# Fitting a minibinder to a Corynebacterium thioredoxin-family protein

A phenylalanine projects from a helix near the target's C-terminus, just past a pair of aspartates. The target is a Corynebacterium protein of the thiol-disulfide isomerase and thioredoxin family, possibly a single domain of it. All structures and binding effects described here are predictions, and none has been measured.

Target sequence: MSSLDNAPLLELDVQEWVNHEGLSNEDLRGKVVVVEVFQMLCPGCVNHGVPQAQKIHRMIDESQVQVIGLHSVFEHHDVMTPEALKVFIDEFGIKFPVAVDMPREGQRIPSTMKKYRLEGTPSIILADRKGRIRQVQFGQVDDFVLGLLLGSLLSETDET

Starting binder, 64 residues: VKLSEEDRERLRRRFLEVGGTEEEFEEAIRIYFEGAETEDEVDLELLAIFMGLYAIYLEQERRR

In silico complex, binder last:
Amino acid sequence: MSSLDNAPLLELDVQEWVNHEGLSNEDLRGKVVVVEVFQMLCPGCVNHGVPQAQKIHRMIDESQVQVIGLHSVFEHHDVMTPEALKVFIDEFGIKFPVAVDMPREGQRIPSTMKKYRLEGTPSIILADRKGRIRQVQFGQVDDFVLGLLLGSLLSETDET
Amino acid sequence: VKLSEEDRERLRRRFLEVGGTEEEFEEAIRIYFEGAETEDEVDLELLAIFMGLYAIYLEQERRR
Repeated sequence: MSSLDNAPLLELDVQEWVNHEGLSNEDLRGKVVVVEVFQMLCPGCVNHGVPQAQKIHRMIDESQVQVIGLHSVFEHHDVMTPEALKVFIDEFGIKFPVAVDMPREGQRIPSTMKKYRLEGTPSIILADRKGRIRQVQFGQVDDFVLGLLLGSLLSETDET
Repeated sequence: VKLSEEDRERLRRRFLEVGGTEEEFEEAIRIYFEGAETEDEVDLELLAIFMGLYAIYLEQERRR
């Protein structure tokens, strides 16, 4: 039994997809998945995380790597609405799918962020071709290291 | 605008640290800029991602 049998599966708790019809777990099967967890008013997200996700989306074919933006609002809830997010996506030319993390009634932290104990934004979640979470990283991820991680996950021959 | 010597050296050192060779680094640079739409613009973040990916590709080739 490999240690990978115990890795949690990536399951996003989505309120709505703001620029896409939605991605199921079946849609993600066979792809390395990069989830950029962000807030549109987070400076680290705007200056580093989101642009990095955009570069991955442009560089690696979507059949191999699926980039997903997850808007996980845990502060300024009355400002960072889905409506505002749609404007942000359009103004910043974001082409990868973006979803709104499911709010929890009366709670500050939304569902996916709570489930994976994310420390804040930006955060990145990497899942392998079988949907297993392999990396969760709070803060800025070094570009060279990200390349190594993605290449390693892409090179895995997960039982073709 | 060309890749600065400082940035190039930084990437080279990182590439070598993960097991790449000088020759492999130079080839990666050539591949990255080969057929490029412009050689006078450098996106350092994208290049760094590429170099990490290429290092793993070379590791897999050596295991063949």

The binder lays its third helix between the target's Lys55 and Met59 on one side and the stretch from Asp143 to Ser155 on the other. Its first helix reaches target Asp142, Phe144 and Leu148. Each round tests replacements on the template, the best design so far. Replaced residues are always the binder's, and the residues they touch are the target's.

## Round 1

What follows from changing glutamate 45 to glutamine, leucine 46 to lysine and isoleucine 56 to valine? Glu45 forms a salt bridge with Lys55 and lies near Asp143. Leu46 rests on Lys55 and Met59, and Ile56 on Leu148 and Gly151.

The set is computed to be strongly unfavorable, with no reliable binding pose. A lysine facing the target's Lys55 may be repelled, though no single replacement can be blamed.

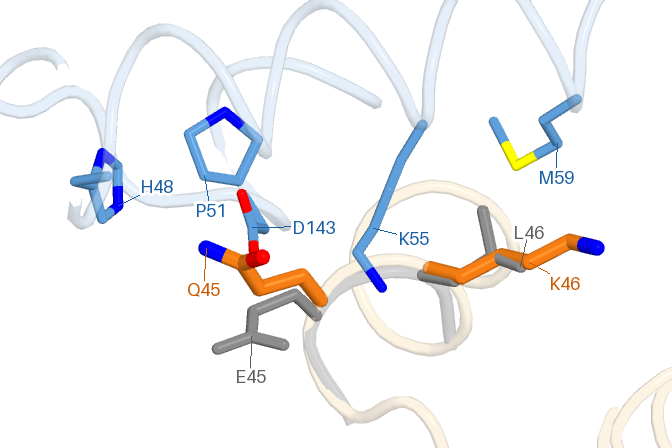
Glutamate 45 to glutamine and leucine 46 to lysine near target Lys55, Met59 and Asp143, with old side chains gray, new ones orange and target residues blue. Each close-up shows one of several predicted models, with close polar atoms joined by dashes; the text follows the consensus of the predictions, so the two can differ.

## Round 2

How does the binder take phenylalanine 50 to tyrosine, glycine 52 to alanine and isoleucine 56 to glutamate? Phe50 grazes Met59, Gly52 brushes Phe144, Gly147 and Leu148, and Ile56 meets Leu148 and Gly151.

The computed effect is very unfavorable, and the placement becomes uncertain. Glu56 would press a charge against a nonpolar patch, and Ala52 may crowd the target helix.

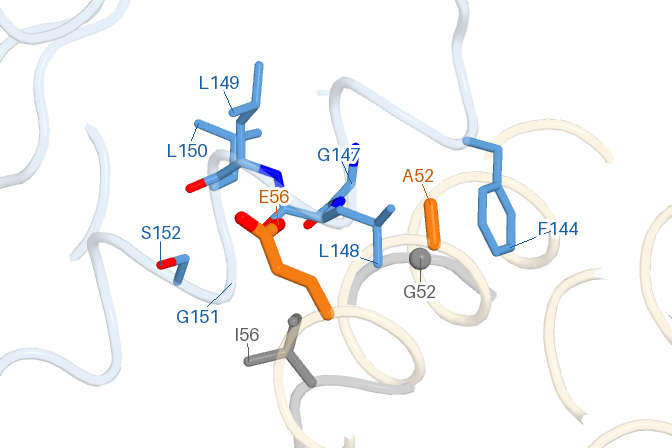
Isoleucine 56 to glutamate and glycine 52 to alanine, overlaid on the template's pose by target Gly147, Leu148 and Gly151.

## Round 3

What about glutamate 24 to aspartate with isoleucine 56 to leucine? Glu24, in the second helix, has no lasting target contact. Ile56 covers Leu148 and Gly151.

The pair is computed to be about neutral, so the template stays. Leu56 keeps both contacts and adds Ser152. Hydrogen bonds appear from binder Gln60 to target Ser155 and between the backbones of binder Leu53 and target Gly147. Extra contacts evidently need not improve a design.

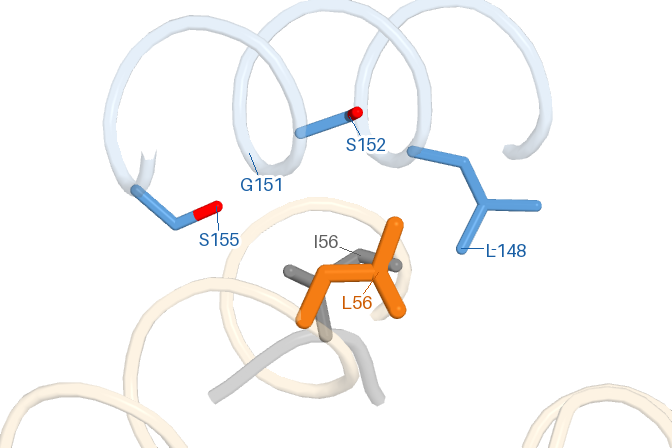
Isoleucine 56 to leucine beside target Leu148, Gly151 and Ser152.

## Round 4

What comes of leucine 16 to glutamine, leucine 47 to isoleucine and isoleucine 49 to leucine? Only Ile49 steadily touches the target, at Met59 and Asp143.

Predicted binding is essentially unchanged, and the template is kept. Leu49 lies against the target's Lys55, Ile56, Met59 and Leu146, suggesting that this largely nonpolar spot accepts either shape.

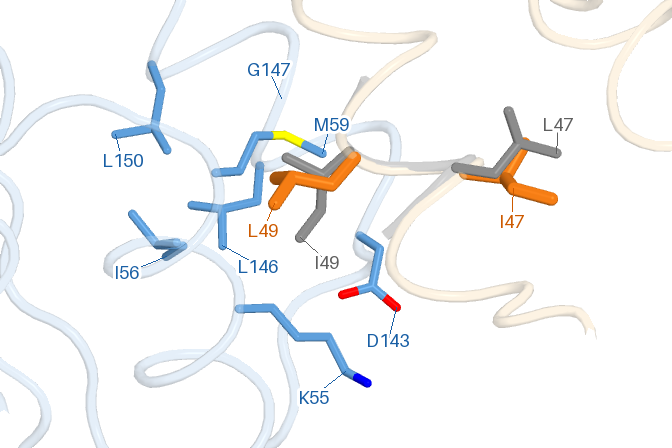
Isoleucine 49 to leucine and leucine 47 to isoleucine, with target Lys55, Ile56, Met59 and Leu146.

## Round 5

What happens with glutamate 45 to phenylalanine, methionine 51 to glutamine and isoleucine 56 to methionine? Glu45 pairs with Lys55, Met51 leans on Phe144, and Ile56 sits over Leu148 and Gly151.

This combination is computed to be highly unfavorable and yields no dependable pose. A bulky ring may fit poorly between Lys55 and Asp143, and polar Gln51 may be a weaker partner for Phe144.

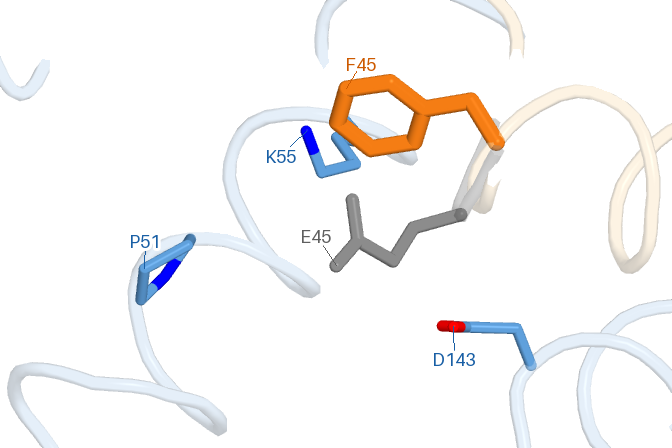
Glutamate 45 to phenylalanine, overlaid on the template's pose near target Lys55 and Asp143.

## Round 6

How do arginine 14 to valine and leucine 46 to valine fare? Arg14 makes a salt bridge with Asp142 and lies across Phe144. Leu46 touches Lys55 and Met59.

Together they are computed to be sharply unfavorable, leaving the complex poorly defined. Both side chains get shorter and may no longer reach their partners.

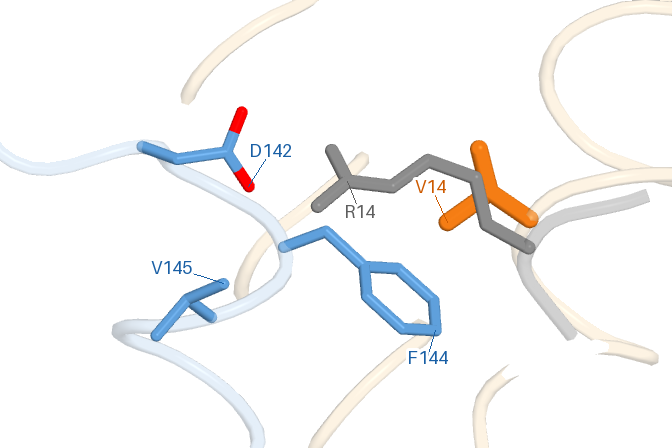
Arginine 14 to valine, overlaid on the template's pose by target Asp142 and Phe144.

## Round 7

What is the effect of phenylalanine 15 to isoleucine, glutamate 45 to asparagine and alanine 48 to methionine? Phe15 just reaches Phe144, Glu45 pairs with Lys55, and Ala48 tucks against Asp143 and Phe144.

It is computed to be strongly unfavorable, and no trustworthy pose emerges. Methionine may be too large for the space that alanine fills, although the other replacements could contribute.

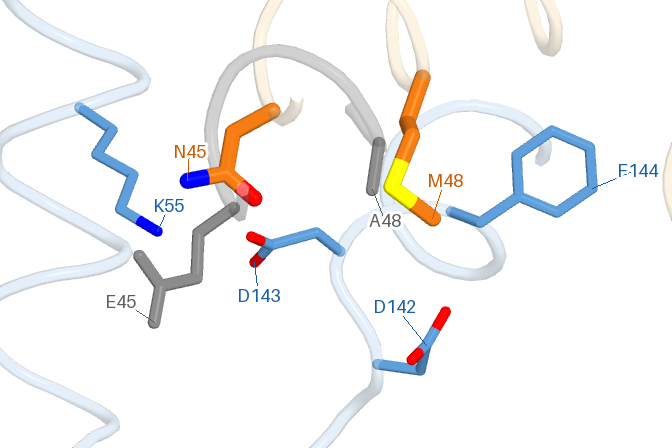
Glutamate 45 to asparagine and alanine 48 to methionine near target Lys55, Asp143 and Phe144.

## Round 8

Where do arginine 14 to methionine, aspartate 43 to serine and glycine 52 to asparagine lead? Arg14 contacts Asp142 and Phe144, and Asp43, in a loop, forms a salt bridge with Lys55. Gly52 skims Phe144, Gly147 and Leu148.

The computed result is very unfavorable, with the docking unresolved. Plausible causes include the lost charge pairing with Lys55 and a side chain wedged in at position 52.

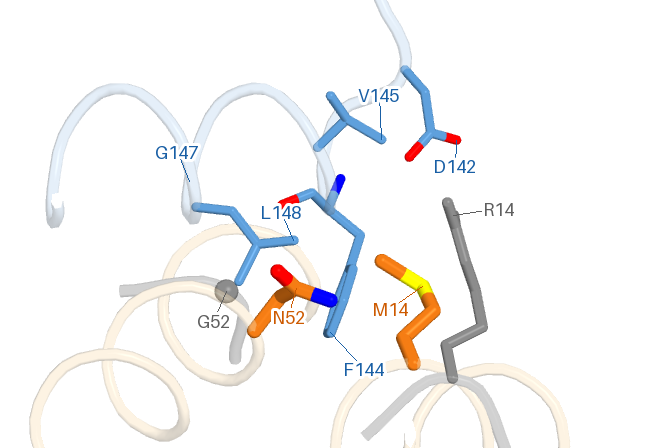
Arginine 14 to methionine and glycine 52 to asparagine, overlaid on the template's pose by target Asp142, Phe144 and Gly147.

## Round 9

What follows from arginine 14 to leucine, leucine 46 to isoleucine and isoleucine 56 to valine? Arg14 touches Asp142 and Phe144, Leu46 touches Lys55 and Met59, and Ile56 touches Leu148 and Gly151.

The set is computed to be favorable, and all three replacements enter the template. Leu14 gives up the salt bridge but stays on Phe144, while Ile46 and Val56 keep their predecessors' partners. Binder Ile49 now reaches target Ile56, and binder Glu45 no longer sits close to the like charge of Asp143. Better nonpolar fit and less repulsion may explain the gain, but the credit cannot be divided.

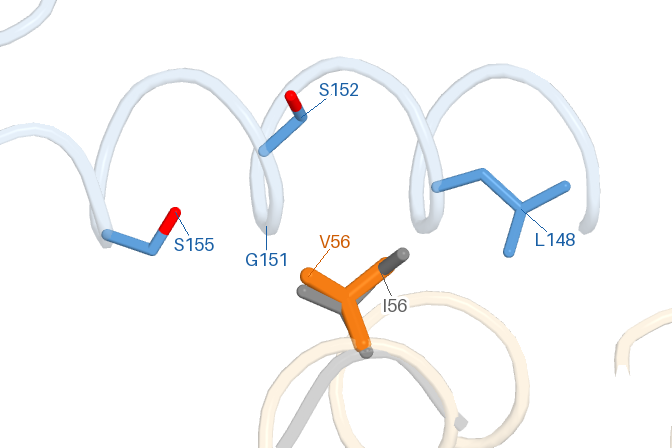
Isoleucine 56 to valine beside target Leu148 and Gly151.

## Round 10

How does this template take arginine 10 to asparagine, glutamate 45 to arginine and leucine 53 to asparagine? Arg10 lightly touches Asp142, Glu45 pairs with Lys55, and Leu53 nestles among Ile60, Gly147 and Leu150.

The change is computed to be heavily unfavorable, without a credible pose. Asn53 would put a polar group in a greasy hollow, and Arg45 would face another positive charge.

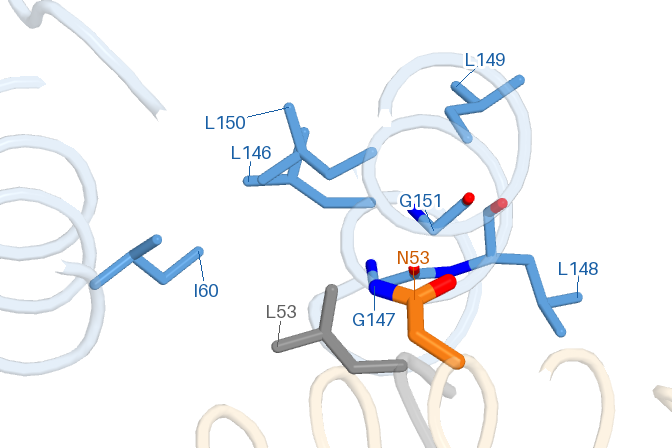
Leucine 53 to asparagine, overlaid on the template's pose among target Ile60, Gly147 and Leu150.

## Round 11

What about leucine 14 to methionine, phenylalanine 15 to leucine and isoleucine 49 to glycine? Leu14 rests on Phe144, which Phe15 only grazes. Ile49 contacts the target's Ile56, Met59 and Asp143.

The computed outcome is strongly unfavorable, and the binder's position is uncertain. Gly49 is the likeliest culprit, since it would leave a cavity and loosen the helix.

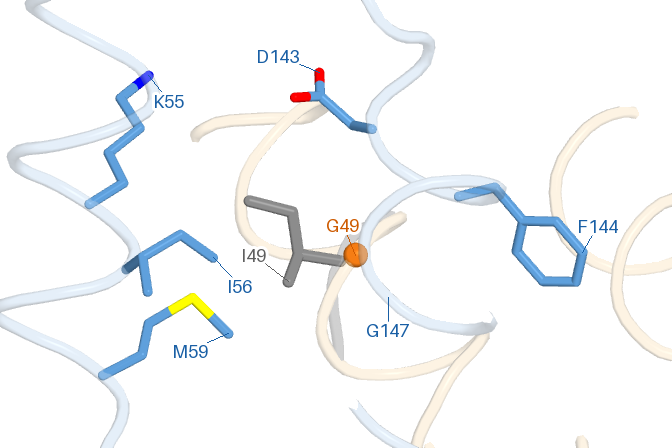
Isoleucine 49 to glycine, overlaid on the template's pose near target Ile56, Met59 and Asp143.

## Round 12

What comes of glutamate 37 to lysine with glutamate 45 to alanine? Glu37 sits in a loop with no steady target contact. Glu45 touches Asp143 and forms its salt bridge with Lys55.

This pair is computed to be very unfavorable, giving no reliable complex. Ala45 cannot form that bridge, but Lys37 might also disturb the loop, so the cause remains open.

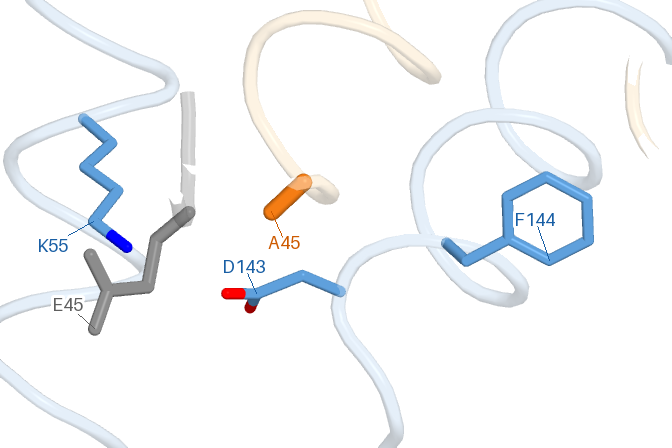
Glutamate 45 to alanine near target Lys55 and Asp143.

## Round 13

How do alanine 48 to isoleucine and leucine 53 to valine fare? Ala48 touches Asp143, and Leu53 meets Ile60, Gly147 and Leu150.

They are computed to be strongly unfavorable, although a pose does form. Ile48 touches Asp143 and Phe144. Val53 stays on Gly147, adding a backbone hydrogen bond, but loses Ile60 and Leu150. Binder Val56 picks up Ser152, while binder Ile49 leaves target Ile56. Valine seems too short for the hollow, and bulk at 48 may shift the helix.

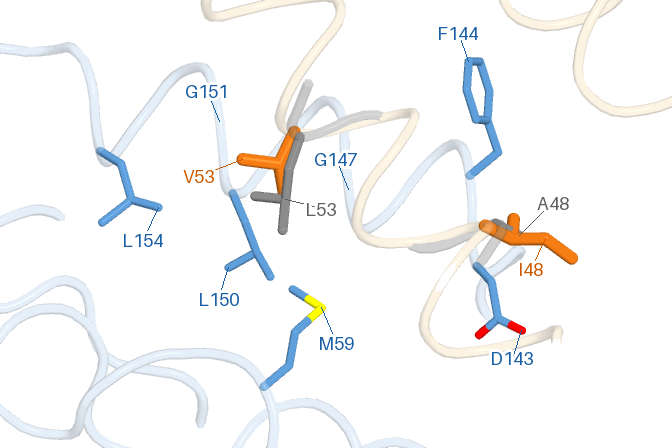
Leucine 53 to valine and alanine 48 to isoleucine, with target Asp143, Phe144, Gly147 and Leu150.

## Round 14

What happens with phenylalanine 15 to leucine and glycine 52 to serine? Both touch Phe144 lightly, and Gly52 also skims Gly147 and Leu148.

The effect is computed to be markedly unfavorable, with no dependable pose. As in rounds 2 and 8, the helices may pass too closely for a side chain at 52. Losing Phe15 could also unsettle the binder's core.

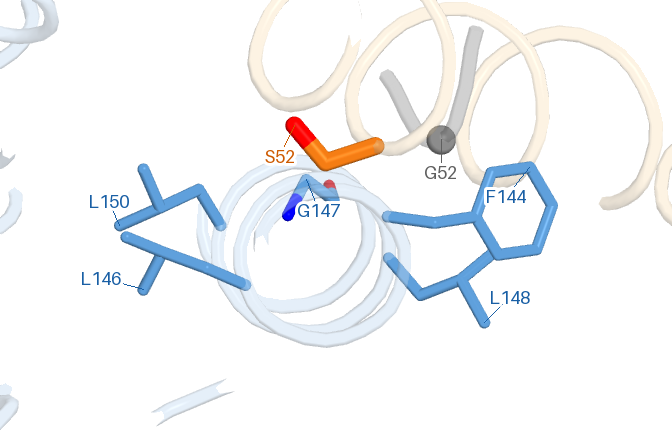
Glycine 52 to serine, overlaid on the template's pose by target Phe144, Gly147 and Leu148.

## Round 15

Where do leucine 14 to glycine and alanine 48 to valine lead? Leu14 covers Phe144, and Ala48 abuts Asp143.

Their computed effect is very unfavorable, and the binding mode is unresolved. Glycine would uncover the target's ring, while branched valine may crowd Asp143.

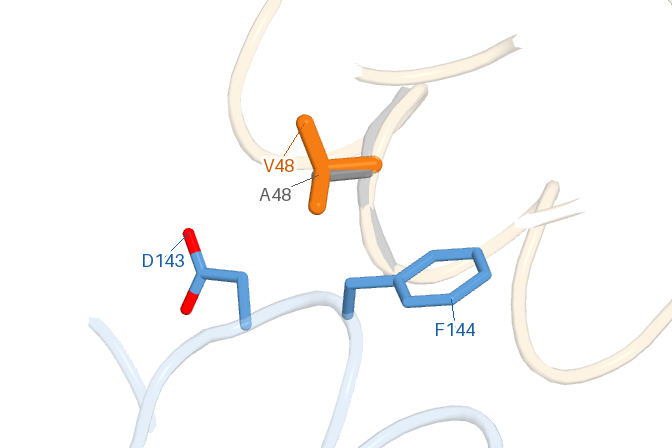
Alanine 48 to valine beside target Asp143 and Phe144.

## Round 16

What is the effect of glutamate 45 to proline with alanine 48 to serine? Glu45 touches Asp143 and pairs with Lys55, and Ala48 lies against Asp143.

The pair is computed to be favorable, and both join the template. Pro45 rests on Lys55 without a salt bridge, and Ser48 keeps the Asp143 contact. These contacts alone do not explain the gain. Proline may steady the start of the third helix, and a small polar serine may suit the neighboring aspartate.

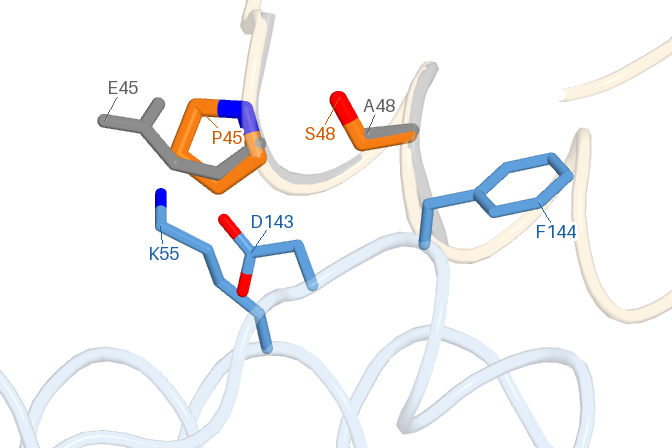
Glutamate 45 to proline and alanine 48 to serine near target Lys55 and Asp143.

## Round 17

What follows from proline 45 to lysine, tyrosine 54 to arginine and valine 56 to leucine? Pro45 touches Lys55, Tyr54 has no steady target contact, and Val56 meets Leu148 and Gly151.

The set is computed to be strongly unfavorable, with no trustworthy pose. Leu56 was tolerated in round 3, so suspicion falls more on Lys45 facing Lys55, or on Arg54 disturbing the binder's fold.

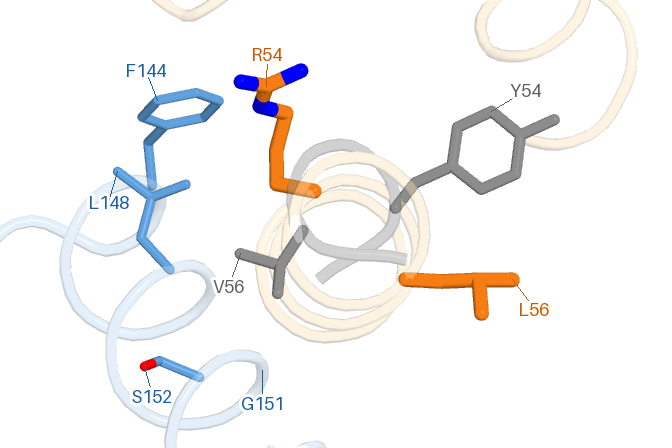
Valine 56 to leucine and tyrosine 54 to arginine, overlaid on the template's pose by target Leu148 and Gly151.

## What this target wants

The best design comes from round 16 and carries Leu14, Pro45, Ile46, Ser48 and Val56. It is predicted to bind far better than the starting design, with a confidently modelled interface.

Final binder: VKLSEEDRERLRRLFLEVGGTEEEFEEAIRIYFEGAETEDEVDLPILSIFMGLYAVYLEQERRR

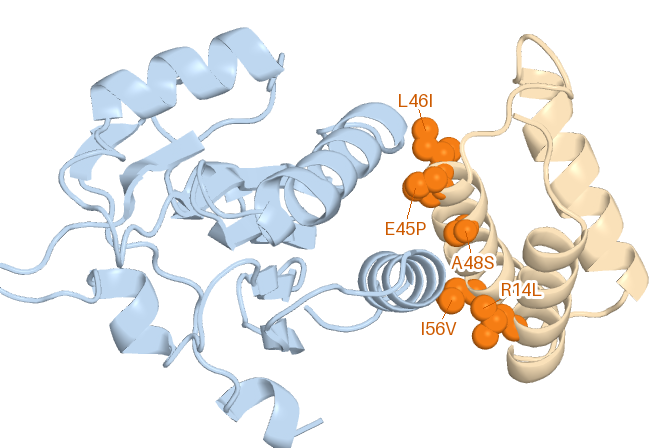
The final complex, with the target pale blue, the binder pale orange and side chains that differ from the start as orange spheres.

The predictions favor a nonpolar center. Binder Leu14, Val18 and Met51 surround target Phe144, and isoleucines at 46 and 49 cover target Met59, with leucine also tolerated at 49. Leucine at 53 reaches target Ile60 and Leu150, and a modest aliphatic residue at 56 suits target Leu148 and Gly151.

Where the chains pass closely, the predictions favor small residues: glycine at 52 and serine or alanine at 48. At the rim, binder Arg10 pairs with target Asp142, binder Asp43 pairs with target Lys55, and binder Gln60 rests on target Ser155. At 45, proline alongside Ser48 is preferred, so a salt bridge there appears dispensable.

The predictions argue against positive charge at 45 or 46, bulk at 48 or 52, and polar or shortened side chains at 49 and 53. Because every replacement was tested alongside others, these position-by-position preferences remain inferences.